# A minibinder meets an EVE domain-containing protein

Our starting design was an 80-residue minibinder with a long opening loop, two helices and a strongly basic tail. Its target was an EVE domain-containing protein, against which it had no reliably defined position.

The starting binder: ELLKKKGGYDDENGVPDWSVFSEEEREQRRYMYREVRSMLAEGLISEEEFLAILRVMNPFGLRLARRNKRRRKKKKKKKQ

The target: MAYWLLKTEPGTYAWDDLVREGTTAWTGVSNPQAQANLRAMQAGDRTVIYHSGEKRAVGVAEVVRTAYPDPSAGEGAVCVDVKAVAPLPAPVPLEALKQEPAFEGSALVRQGRLSVVPLSPAEWRDLTALADIIAKTGGLRRDERF

Co-folded model of the target and the binder:
């Protein structure tokens, strides 16, 4: 199982749109490196949906159809299908991910124009753990204030 | 165009130039971050406080700003 991060501009296509649709074709990817990454995906691979501009990860999706032609993205371009799995327990800002040691050399941090980003198992683990921490602390902290 | 419906990018993802820091300084950053993250995990600070701490007391941030300022002075020769 491999892990990926998919960037999308939420004003164009947001996590909530994917939740509403259930499954979507991840179209419109023309960057050659992102195209190579799409071609490397396998069914069952996990993705995290990341809202560019807002700079935060927001939800988990799964690859359900491997690379096939995307005529809207130009000659030879491909897309994949992803389905919504679950929201992250809390959004995870890029600002926090930049501080995680696993992300020091990450393409997510270094390549702002790469919209399909491979994640190592360590990066995936740290991202999802941070989401849990943020979500838990928000609820627990309020209770403790009494 | 490179980005369309489901694509996207961040104009600026800015990473401190780690090459201006020694391995010891980078290890100190990792240690301090882990301590602050541990405080968040233990409920000692809120998410807002966590992010604020990362912005203001991060020694990499202060050291990076000082190094960049010296480099810009050398190039620009501008004084206020």
């Amino acid at each position: 199982m491999a892990y990926w991060l998919l960037k999308t501009e939420p004003g164009t296509y947001a996590w909530d749109d994917l939740v509403r649709e259930g499954t979507t074709a991840w179209t419109g990817v023309s960057n050659p490196q992102a195209q190579a990454n799409l071609r490397a995906m396998q069914a069952g691979d996990r993705t995290v949906i990341y809202h560019s501009g807002e700079k935060r990860a927001v939800g988990v999706a799964e690859v359900v159809r491997t690379a096939y032609p995307d005529p809207s993205a130009g000659e030879g371009a491909v897309c994949v299908d992803v389905k919504a799995v679950a929201p992250l327990p809390a959004p995870v800002p890029l600002e926090a991910l930049k501080q995680e040691p696993a992300f020091e050399g990450s393409a997510l941090v270094r390549q702002g124009r790469l919209s399909v980003v491979p994640l190592s198992p360590a990066e995936w683990r740290d991202l999802t753990a941070l989401a849990d921490i943020i979500a838990k602390t928000g609820g627990l902290r309020r209770d403790e204030r009494f | 165009e490179l980005l369309k419906k489901k694509g996207g990018y961040d104009d600026e993802n800015g990473v401190p130039d780690w090459s201006v820091f020694s391995e010891e300084e980078r290890e100190q950053r990792r240690y301090m971050y882990r301590e602050v993250r541990s405080m968040l995990a233990e409920g000692l600070i809120s998410e807002e406080e966590f992010l604020a701490i990362l912005r203001v007391m991060n020694p990499f941030g202060l050291r990076l700003a000082r190094r960049n300022k010296r480099r810009r002075k050398k190039k620009k020769k501008k004084k206020q």

Every structure here was computed, and every binding outcome was predicted from those structures rather than measured. Each candidate added mutations to the best design so far, which we'll call the template. Residues belong to the binder unless I assign them to the target.

## The binder's long loop and first helix

The first candidate had methionine in place of Leu2 and glutamate in place of Tyr9, two loop residues without assignable partners. In summary, the predicted change was neutral. The binder remained unplaced, and we kept the template.

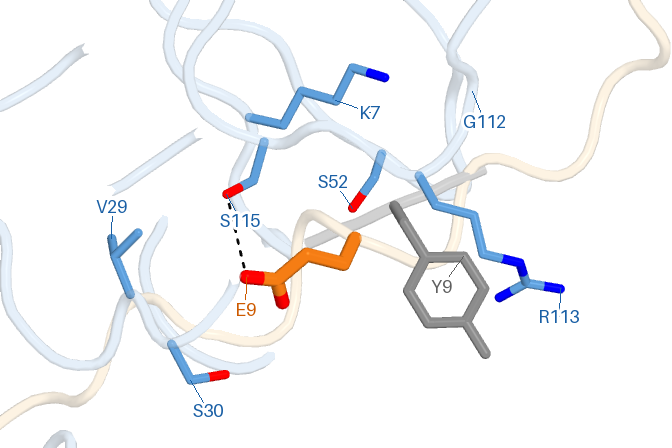
Glutamate (orange) in place of Tyr9 (gray), with target residues in blue, including Lys7, Ser52 and Arg113. In every panel, a dashed line is a polar contact in that particular model; the text follows the consensus of the predictions, so the two can differ.

Next came alanine in place of Leu2 and proline in place of Tyr33, in the first helix; neither old residue had dependable contacts. The predicted effect was weaker binding. Proline may have disturbed the helix, though there was no trustworthy pose to check.

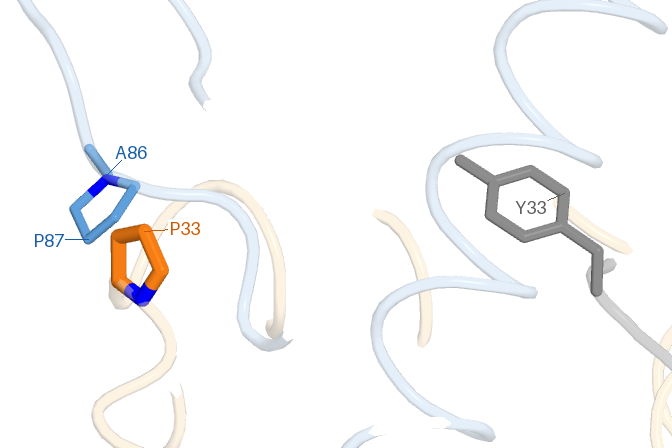
Proline in place of Tyr33, with the old binder overlaid on the new pose near the target's Ala86 and Pro87.

Lysine in place of Gly7 and aspartate in place of Asn13 charged two loop positions with no established partners. This variant's predicted affinity was about level with the template's, and no clear interface emerged.

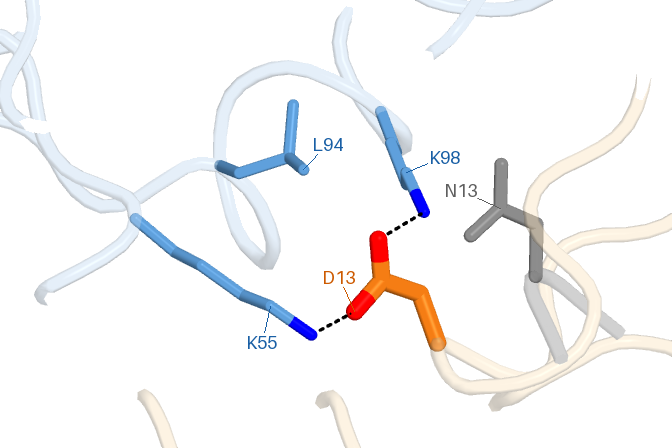
Aspartate in place of Asn13, with the old binder overlaid on the new pose near the target's Lys55, Leu94 and Lys98.

In the same unplaced loop came serine in place of Gly7 and methionine in place of Val15. The prediction amounted to a neutral change, with the binder's position still uncertain.

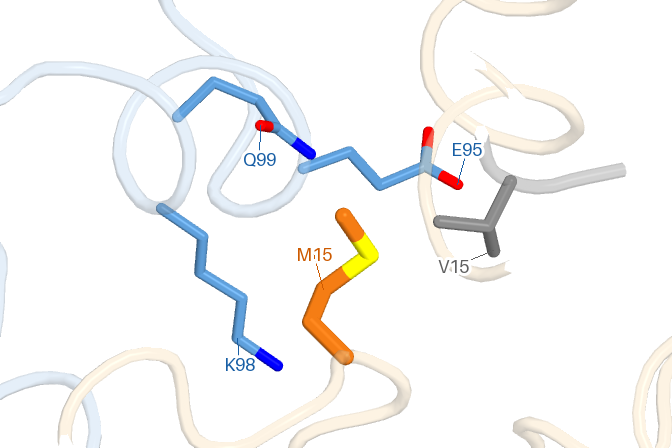
Methionine in place of Val15, with the old binder overlaid on the new pose near the target's Glu95, Lys98 and Gln99.

Phenylalanine in place of the loop's Lys6 and tyrosine in place of the first helix's Arg37 exchanged two charges, neither with a known partner, for rings. Binding was expected to weaken. No reliable contacts were available to explain why.

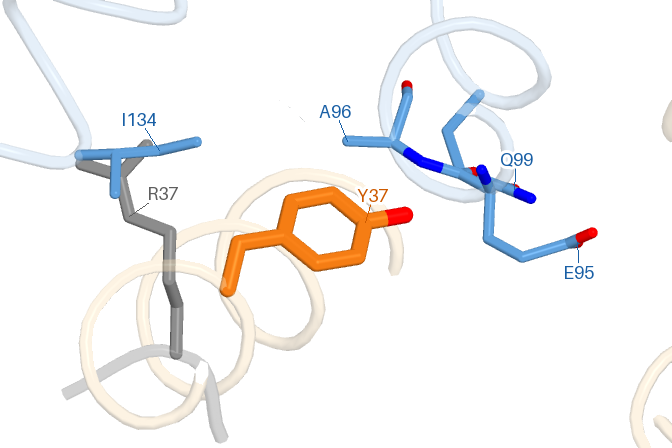
Tyrosine in place of Arg37, with the old binder overlaid on the new pose near the target's Glu95, Gln99 and Ile134.

Asparagine in place of Tyr9 and isoleucine in place of Asn13 again altered loop residues with undefined contacts. Predicted affinity stayed near parity. The pose was unresolved, and the starting design remained our template.

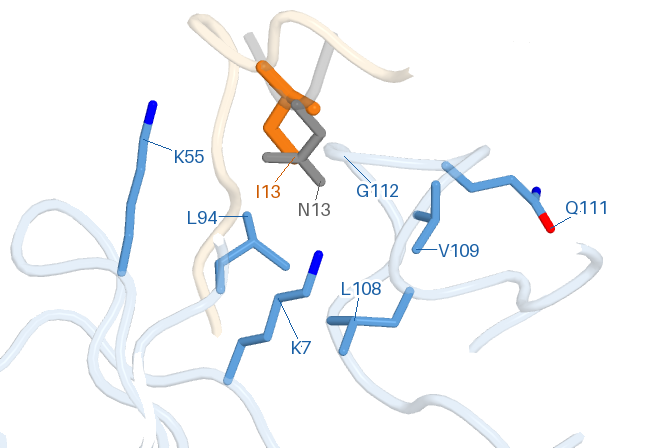
Isoleucine in place of Asn13, near the target's Leu94, Leu108 and Val109.

## The second helix and the long loop

Then came tyrosine in place of Trp18, in the loop, and leucine in place of Glu47, in the second helix. Neither old residue had identifiable partners. The computed verdict was an improvement, and this became the template.

Now the binder had a definite position. Tyr18 rested against the target's Glu104, while Leu47 lay against the target's Ile134 and Gly139, making a backbone hydrogen bond to the latter. Leucine plausibly suited that nonpolar patch better than a charged glutamate, although neither mutation was tested alone.

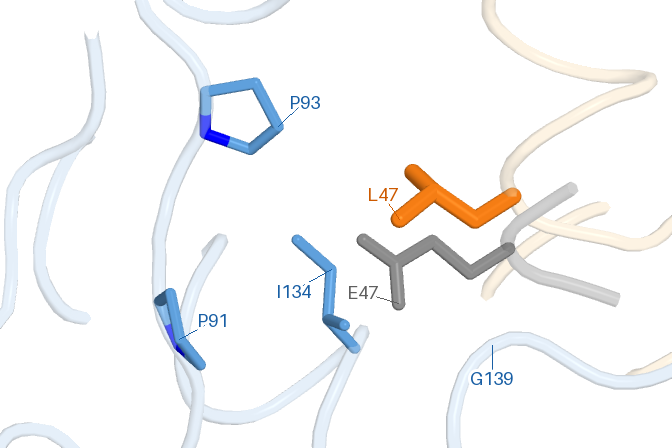
Leucine in place of Glu47, near the target's Pro91, Pro93, Ile134 and Gly139.

Further along the second helix, alanine in place of Pro59 and lysine in place of Gly61 replaced residues with no lasting hold on the target. The predicted effect was stronger binding, and both were carried forward.

Neither newcomer made a steady contact. Elsewhere, Arg26 and Arg37 gained salt bridges to the target's Glu104 and Asp126, respectively, and Arg29 met the target's Pro101, while Pro16, Arg30 and Tyr33 lost contacts. Since proline and glycine both tend to destabilize helices, the benefit may have come indirectly, through a steadier helix.

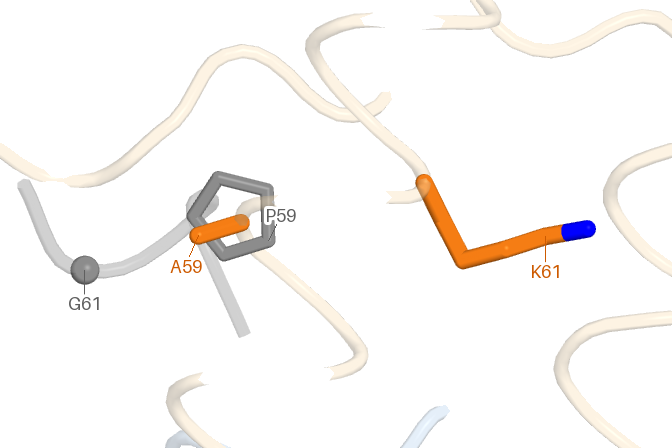
Alanine in place of Pro59 and lysine in place of Gly61, with no target residue near enough to draw.

Back in the loop, we had tryptophan in place of Gly7 and isoleucine in place of Asp10. Gly7 had made backbone hydrogen bonds with the target's Lys7 and Glu9. Asp10 had formed a salt bridge with the target's Lys7, hydrogen-bonded to its Tyr50 and Gly112, and touched its Lys55. This variant showed a predicted loss of affinity and was dropped.

Neither replacement held the target, and the binder shifted, gaining first-helix contacts while Lys4 and Lys6 left the target's Tyr13. Isoleucine could not reproduce aspartate's polar interactions, and tryptophan may have crowded the backbone's close approach.

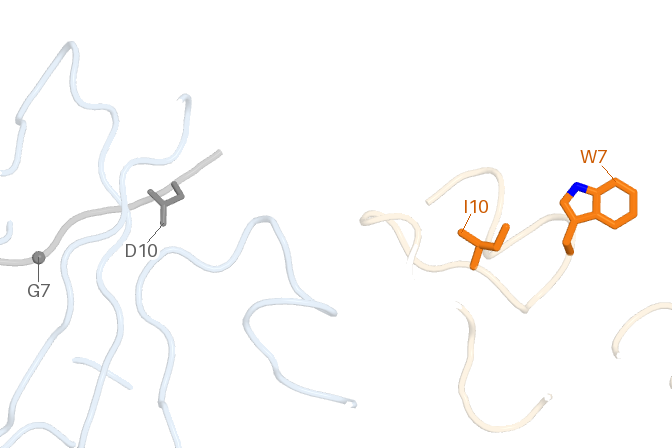
Isoleucine in place of Asp10 and tryptophan in place of Gly7, with the old binder overlaid on the new pose and no target residue within drawing range.

Another candidate put leucine in place of Lys6 and alanine in place of Leu47. Lys6 had lain against the target's Tyr13 and Trp26 and hydrogen-bonded to its Thr24, Ala25 and Thr27; Leu47 had covered the target's Ile134 and Gly139. In sum, this was a large predicted setback, and the template stood.

The pose moved, Leu6 found no stable partner, and Ala47 only grazed the target's Ile134 and Gly138. Two separate anchors had probably been weakened at once, one by losing a polar tip and the other by losing nonpolar bulk.

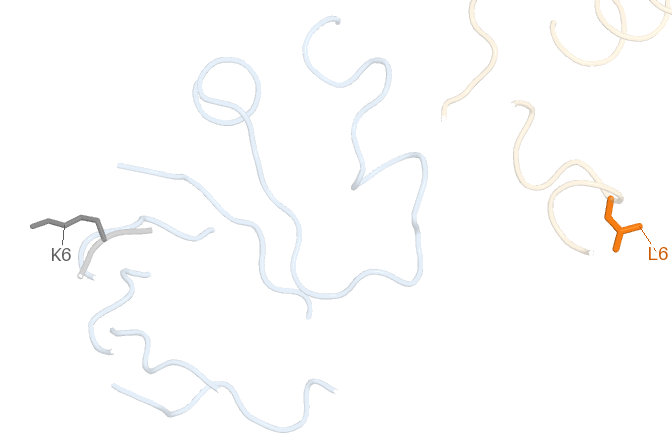
Leucine in place of Lys6, with the old binder overlaid on the new pose and no target residue near enough to show.

## Around the target's Gln99 and Glu104

Next were histidine in place of Arg30 and glutamine in place of Asn58, one in each helix. Arg30 had leaned on the target's Pro101, and Asn58 had hydrogen-bonded to the target's Gln99. Binding was expected to become much stronger, making this the new template.

His30 kept the proline contact while also touching and hydrogen-bonding to the target's Glu104; Gln58 retained the bond to the target's Gln99. Tyr33, Arg37 and Leu54 gained contacts with the target's Gln99, Glu100 and Ala96, respectively, although Arg26 and Arg29 gave some up. The compact histidine and longer glutamine may together have let both helices seat more closely.

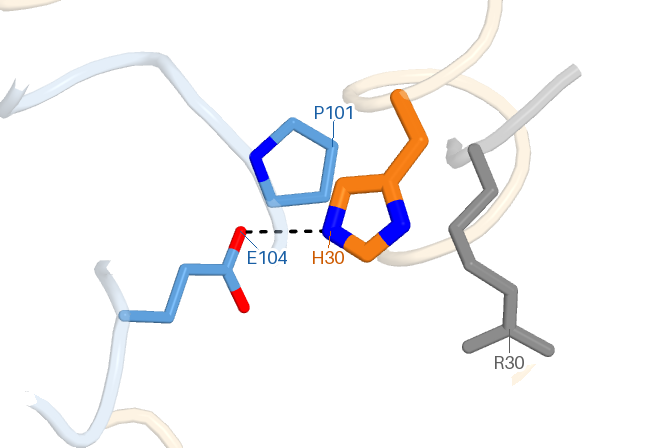
Histidine in place of Arg30, beside the target's Pro101 and Glu104.

Arginine in place of Gln58 came with alanine in place of Lys61. In this template, both old residues hydrogen-bonded to the target's Gln99, and Lys61 also reached the backbone of the target's Lys98. Predicted affinity fell, so neither mutation was kept.

Arg58 only brushed that glutamine, and Ala61 made no persistent contact. The lost hydrogen bonds apparently outweighed new contacts from Arg29, Leu40 and Phe50.

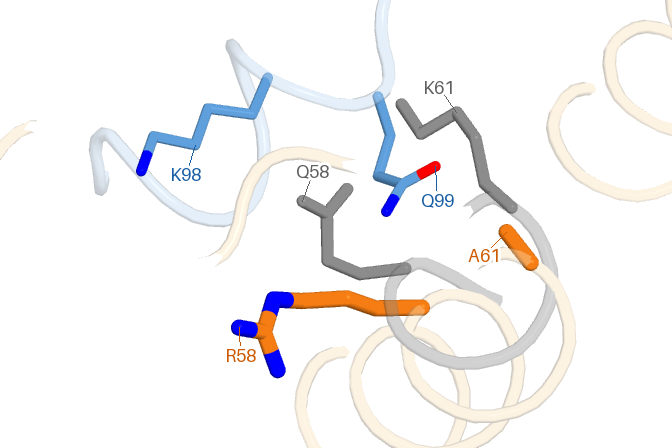
Alanine in place of Lys61 and arginine in place of Gln58, near the target's Lys98 and Gln99.

We then had tyrosine in place of both Arg26 and Leu54. From the first helix, Arg26 had skimmed the target's Glu104; from the second, Leu54 had nestled against the target's Ala96 and Gln99. The computed verdict was a large setback, and the candidate was discarded.

The binder could no longer be placed reliably. Perhaps a rigid ring was too bulky at position 54, but no dependable contacts remained to confirm that.

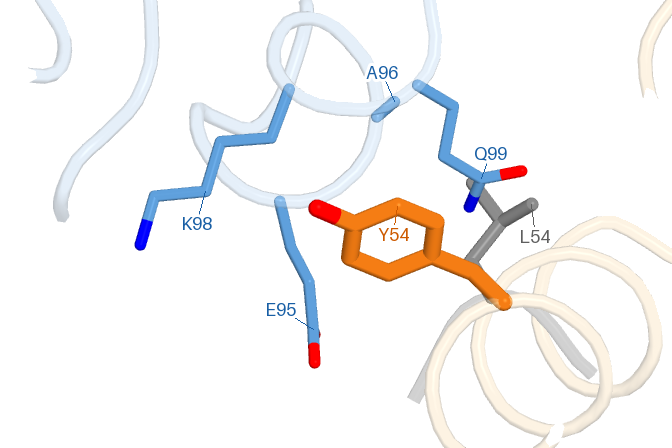
Tyrosine in place of Leu54, near the target's Glu95, Ala96, Lys98 and Gln99.

## The edges and the helical face

Alanine in place of Lys4 and threonine in place of Ser46 changed two loops. Lys4 had lightly touched the target's Thr27, and Ser46 the target's Gly139, Leu140 and Arg141. Binding was predicted to be neither stronger nor weaker, so the template stayed.

Ala4 grazed the target's Thr12 and Thr27, while Thr46 settled against its Leu140 and Arg141. That extra packing seemed to offer little net benefit.

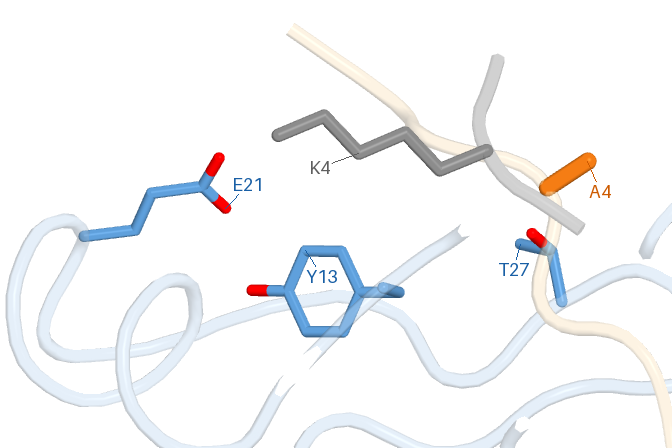
Alanine in place of Lys4, near the target's Tyr13, Glu21 and Thr27.

Glutamine in place of Glu42, in the first helix, accompanied methionine in place of Leu54. Glu42 had just reached the target's Arg142, while Leu54 sat against its Ala96 and Gln99. This variant came out near parity in predicted affinity and was not adopted.

Gln42 had no regular partner, and Met54 kept only the target's Gln99, while Lys5 and Leu40 picked up contacts. Flexible, nonpolar methionine probably fitted where tyrosine may not have.

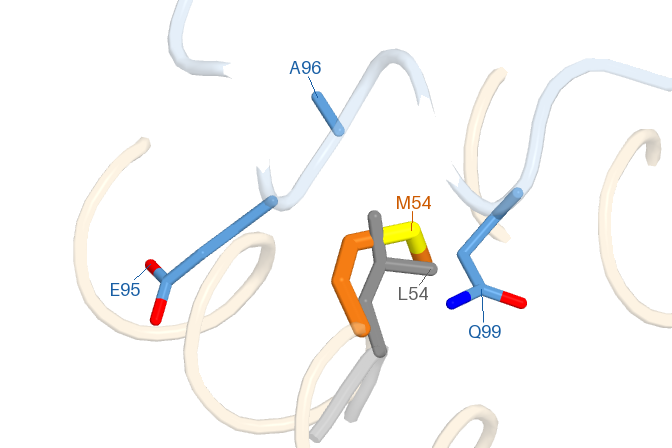
Methionine in place of Leu54, beside the target's Glu95, Ala96 and Gln99.

Serine in place of Arg29 and arginine in place of His30 altered first-helix neighbors that shared the target's Glu104, through a salt bridge and a hydrogen bond respectively. Overall, the prediction was a setback, leaving the template unchanged.

Ser29 lost touch with the target, while Arg30 took over the salt bridge and still met the target's Pro101. Lys61 also lost its bond to the target's Lys98. A lone arginine seemingly served this glutamate less well than the arginine and histidine pair.

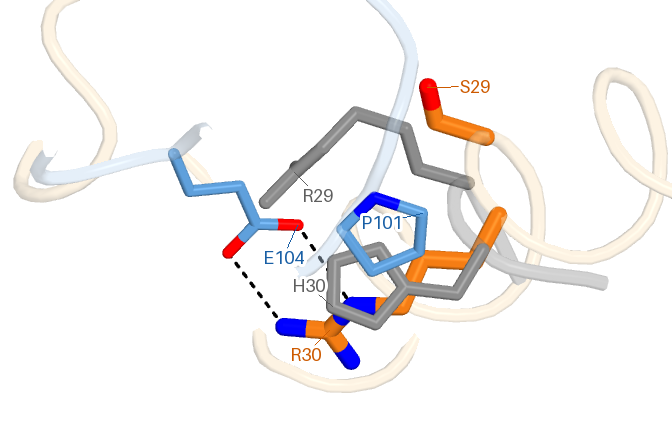
Arginine in place of His30 and serine in place of Arg29, near the target's Pro101 and Glu104.

On the second helix came lysine in place of Glu49 and arginine in place of Lys61. Glu49 had formed a salt bridge with the target's Arg141, and Lys61 had bonded to its Lys98 and Gln99. Binding was expected to get weaker, and we kept the template.

Lys49 had no steady partner and Arg61 only skimmed the target's Lys98 and Gln99, though Arg29 gained a hydrogen bond. Reversing the charge beside a target arginine probably hurt, and Arg61's broad tip may have fitted poorly despite preserving the charge.

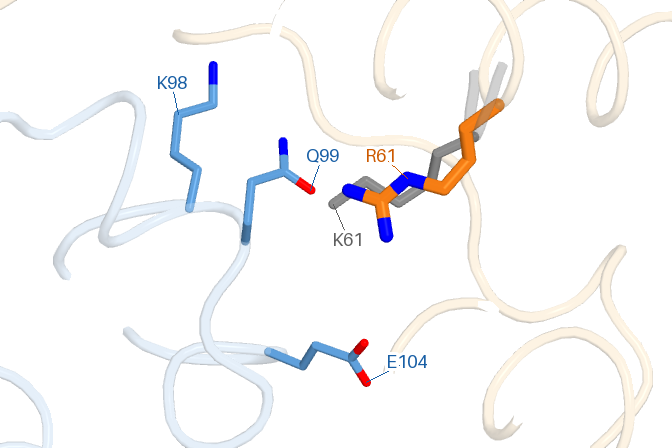
Arginine in place of Lys61, near the target's Lys98, Gln99 and Glu104.

Phenylalanine in place of Tyr33 and valine in place of Leu40 trimmed two first-helix side chains. Tyr33 had lain across the target's Gln99, Glu100 and Pro101, hydrogen-bonding to the glutamate, while Leu40 touched the target's Ile133. This variant showed a large loss of predicted affinity and was set aside.

Its pose became uncertain, so contacts could not establish the cause. The missing hydroxyl may have mattered, as may valine's shorter reach and lower preference for helices.

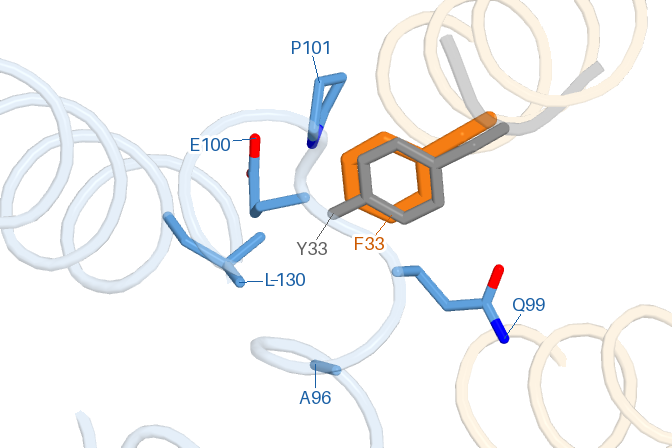
Phenylalanine in place of Tyr33, near the target's Gln99, Glu100, Pro101 and Leu130.

## The whole interface

The best design carried tyrosine in place of Trp18, histidine in place of Arg30, leucine in place of Glu47, glutamine in place of Asn58, alanine in place of Pro59 and lysine in place of Gly61. It had a confidently modeled interface and far better predicted binding than the start.

Its sequence: ELLKKKGGYDDENGVPDYSVFSEEEREQRHYMYREVRSMLAEGLISLEEFLAILRVMQAFKLRLARRNKRRRKKKKKKKQ

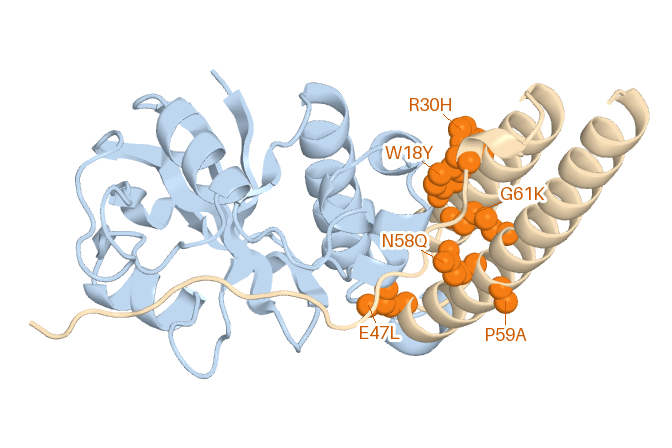
The whole final complex, with the target pale blue, the binder pale orange and side chains that differ from the start as orange spheres.

So what did this target want? Mutations came in pairs, so individual roles remain inferences. In the loop, the predictions favored a long, polar-tipped Lys6 across the target's Tyr13 and Trp26, a small Gly7 for backbone pairing, an acidic Asp10 by the target's Tyr50, and Tyr18 against its Glu104.

Along the helices, they favored well-matched polar groups: Arg29 and His30 at the target's Glu104, Tyr33 and Arg37 at its Glu100, Gln58 and Lys61 at its Gln99, and Glu49 at its Arg141. Medium-sized nonpolar side chains completed the face, with Leu40 and Leu47 on the target's Ile133 and Ile134, and leucine or methionine at position 54.

The predictions argued against stripping the loop anchors of their polar groups, placing proline in the helices, shrinking those leucines or reversing the charge at position 49. They also favored keeping a bulky ring out of position 54 and keeping the hydroxyl on Tyr33.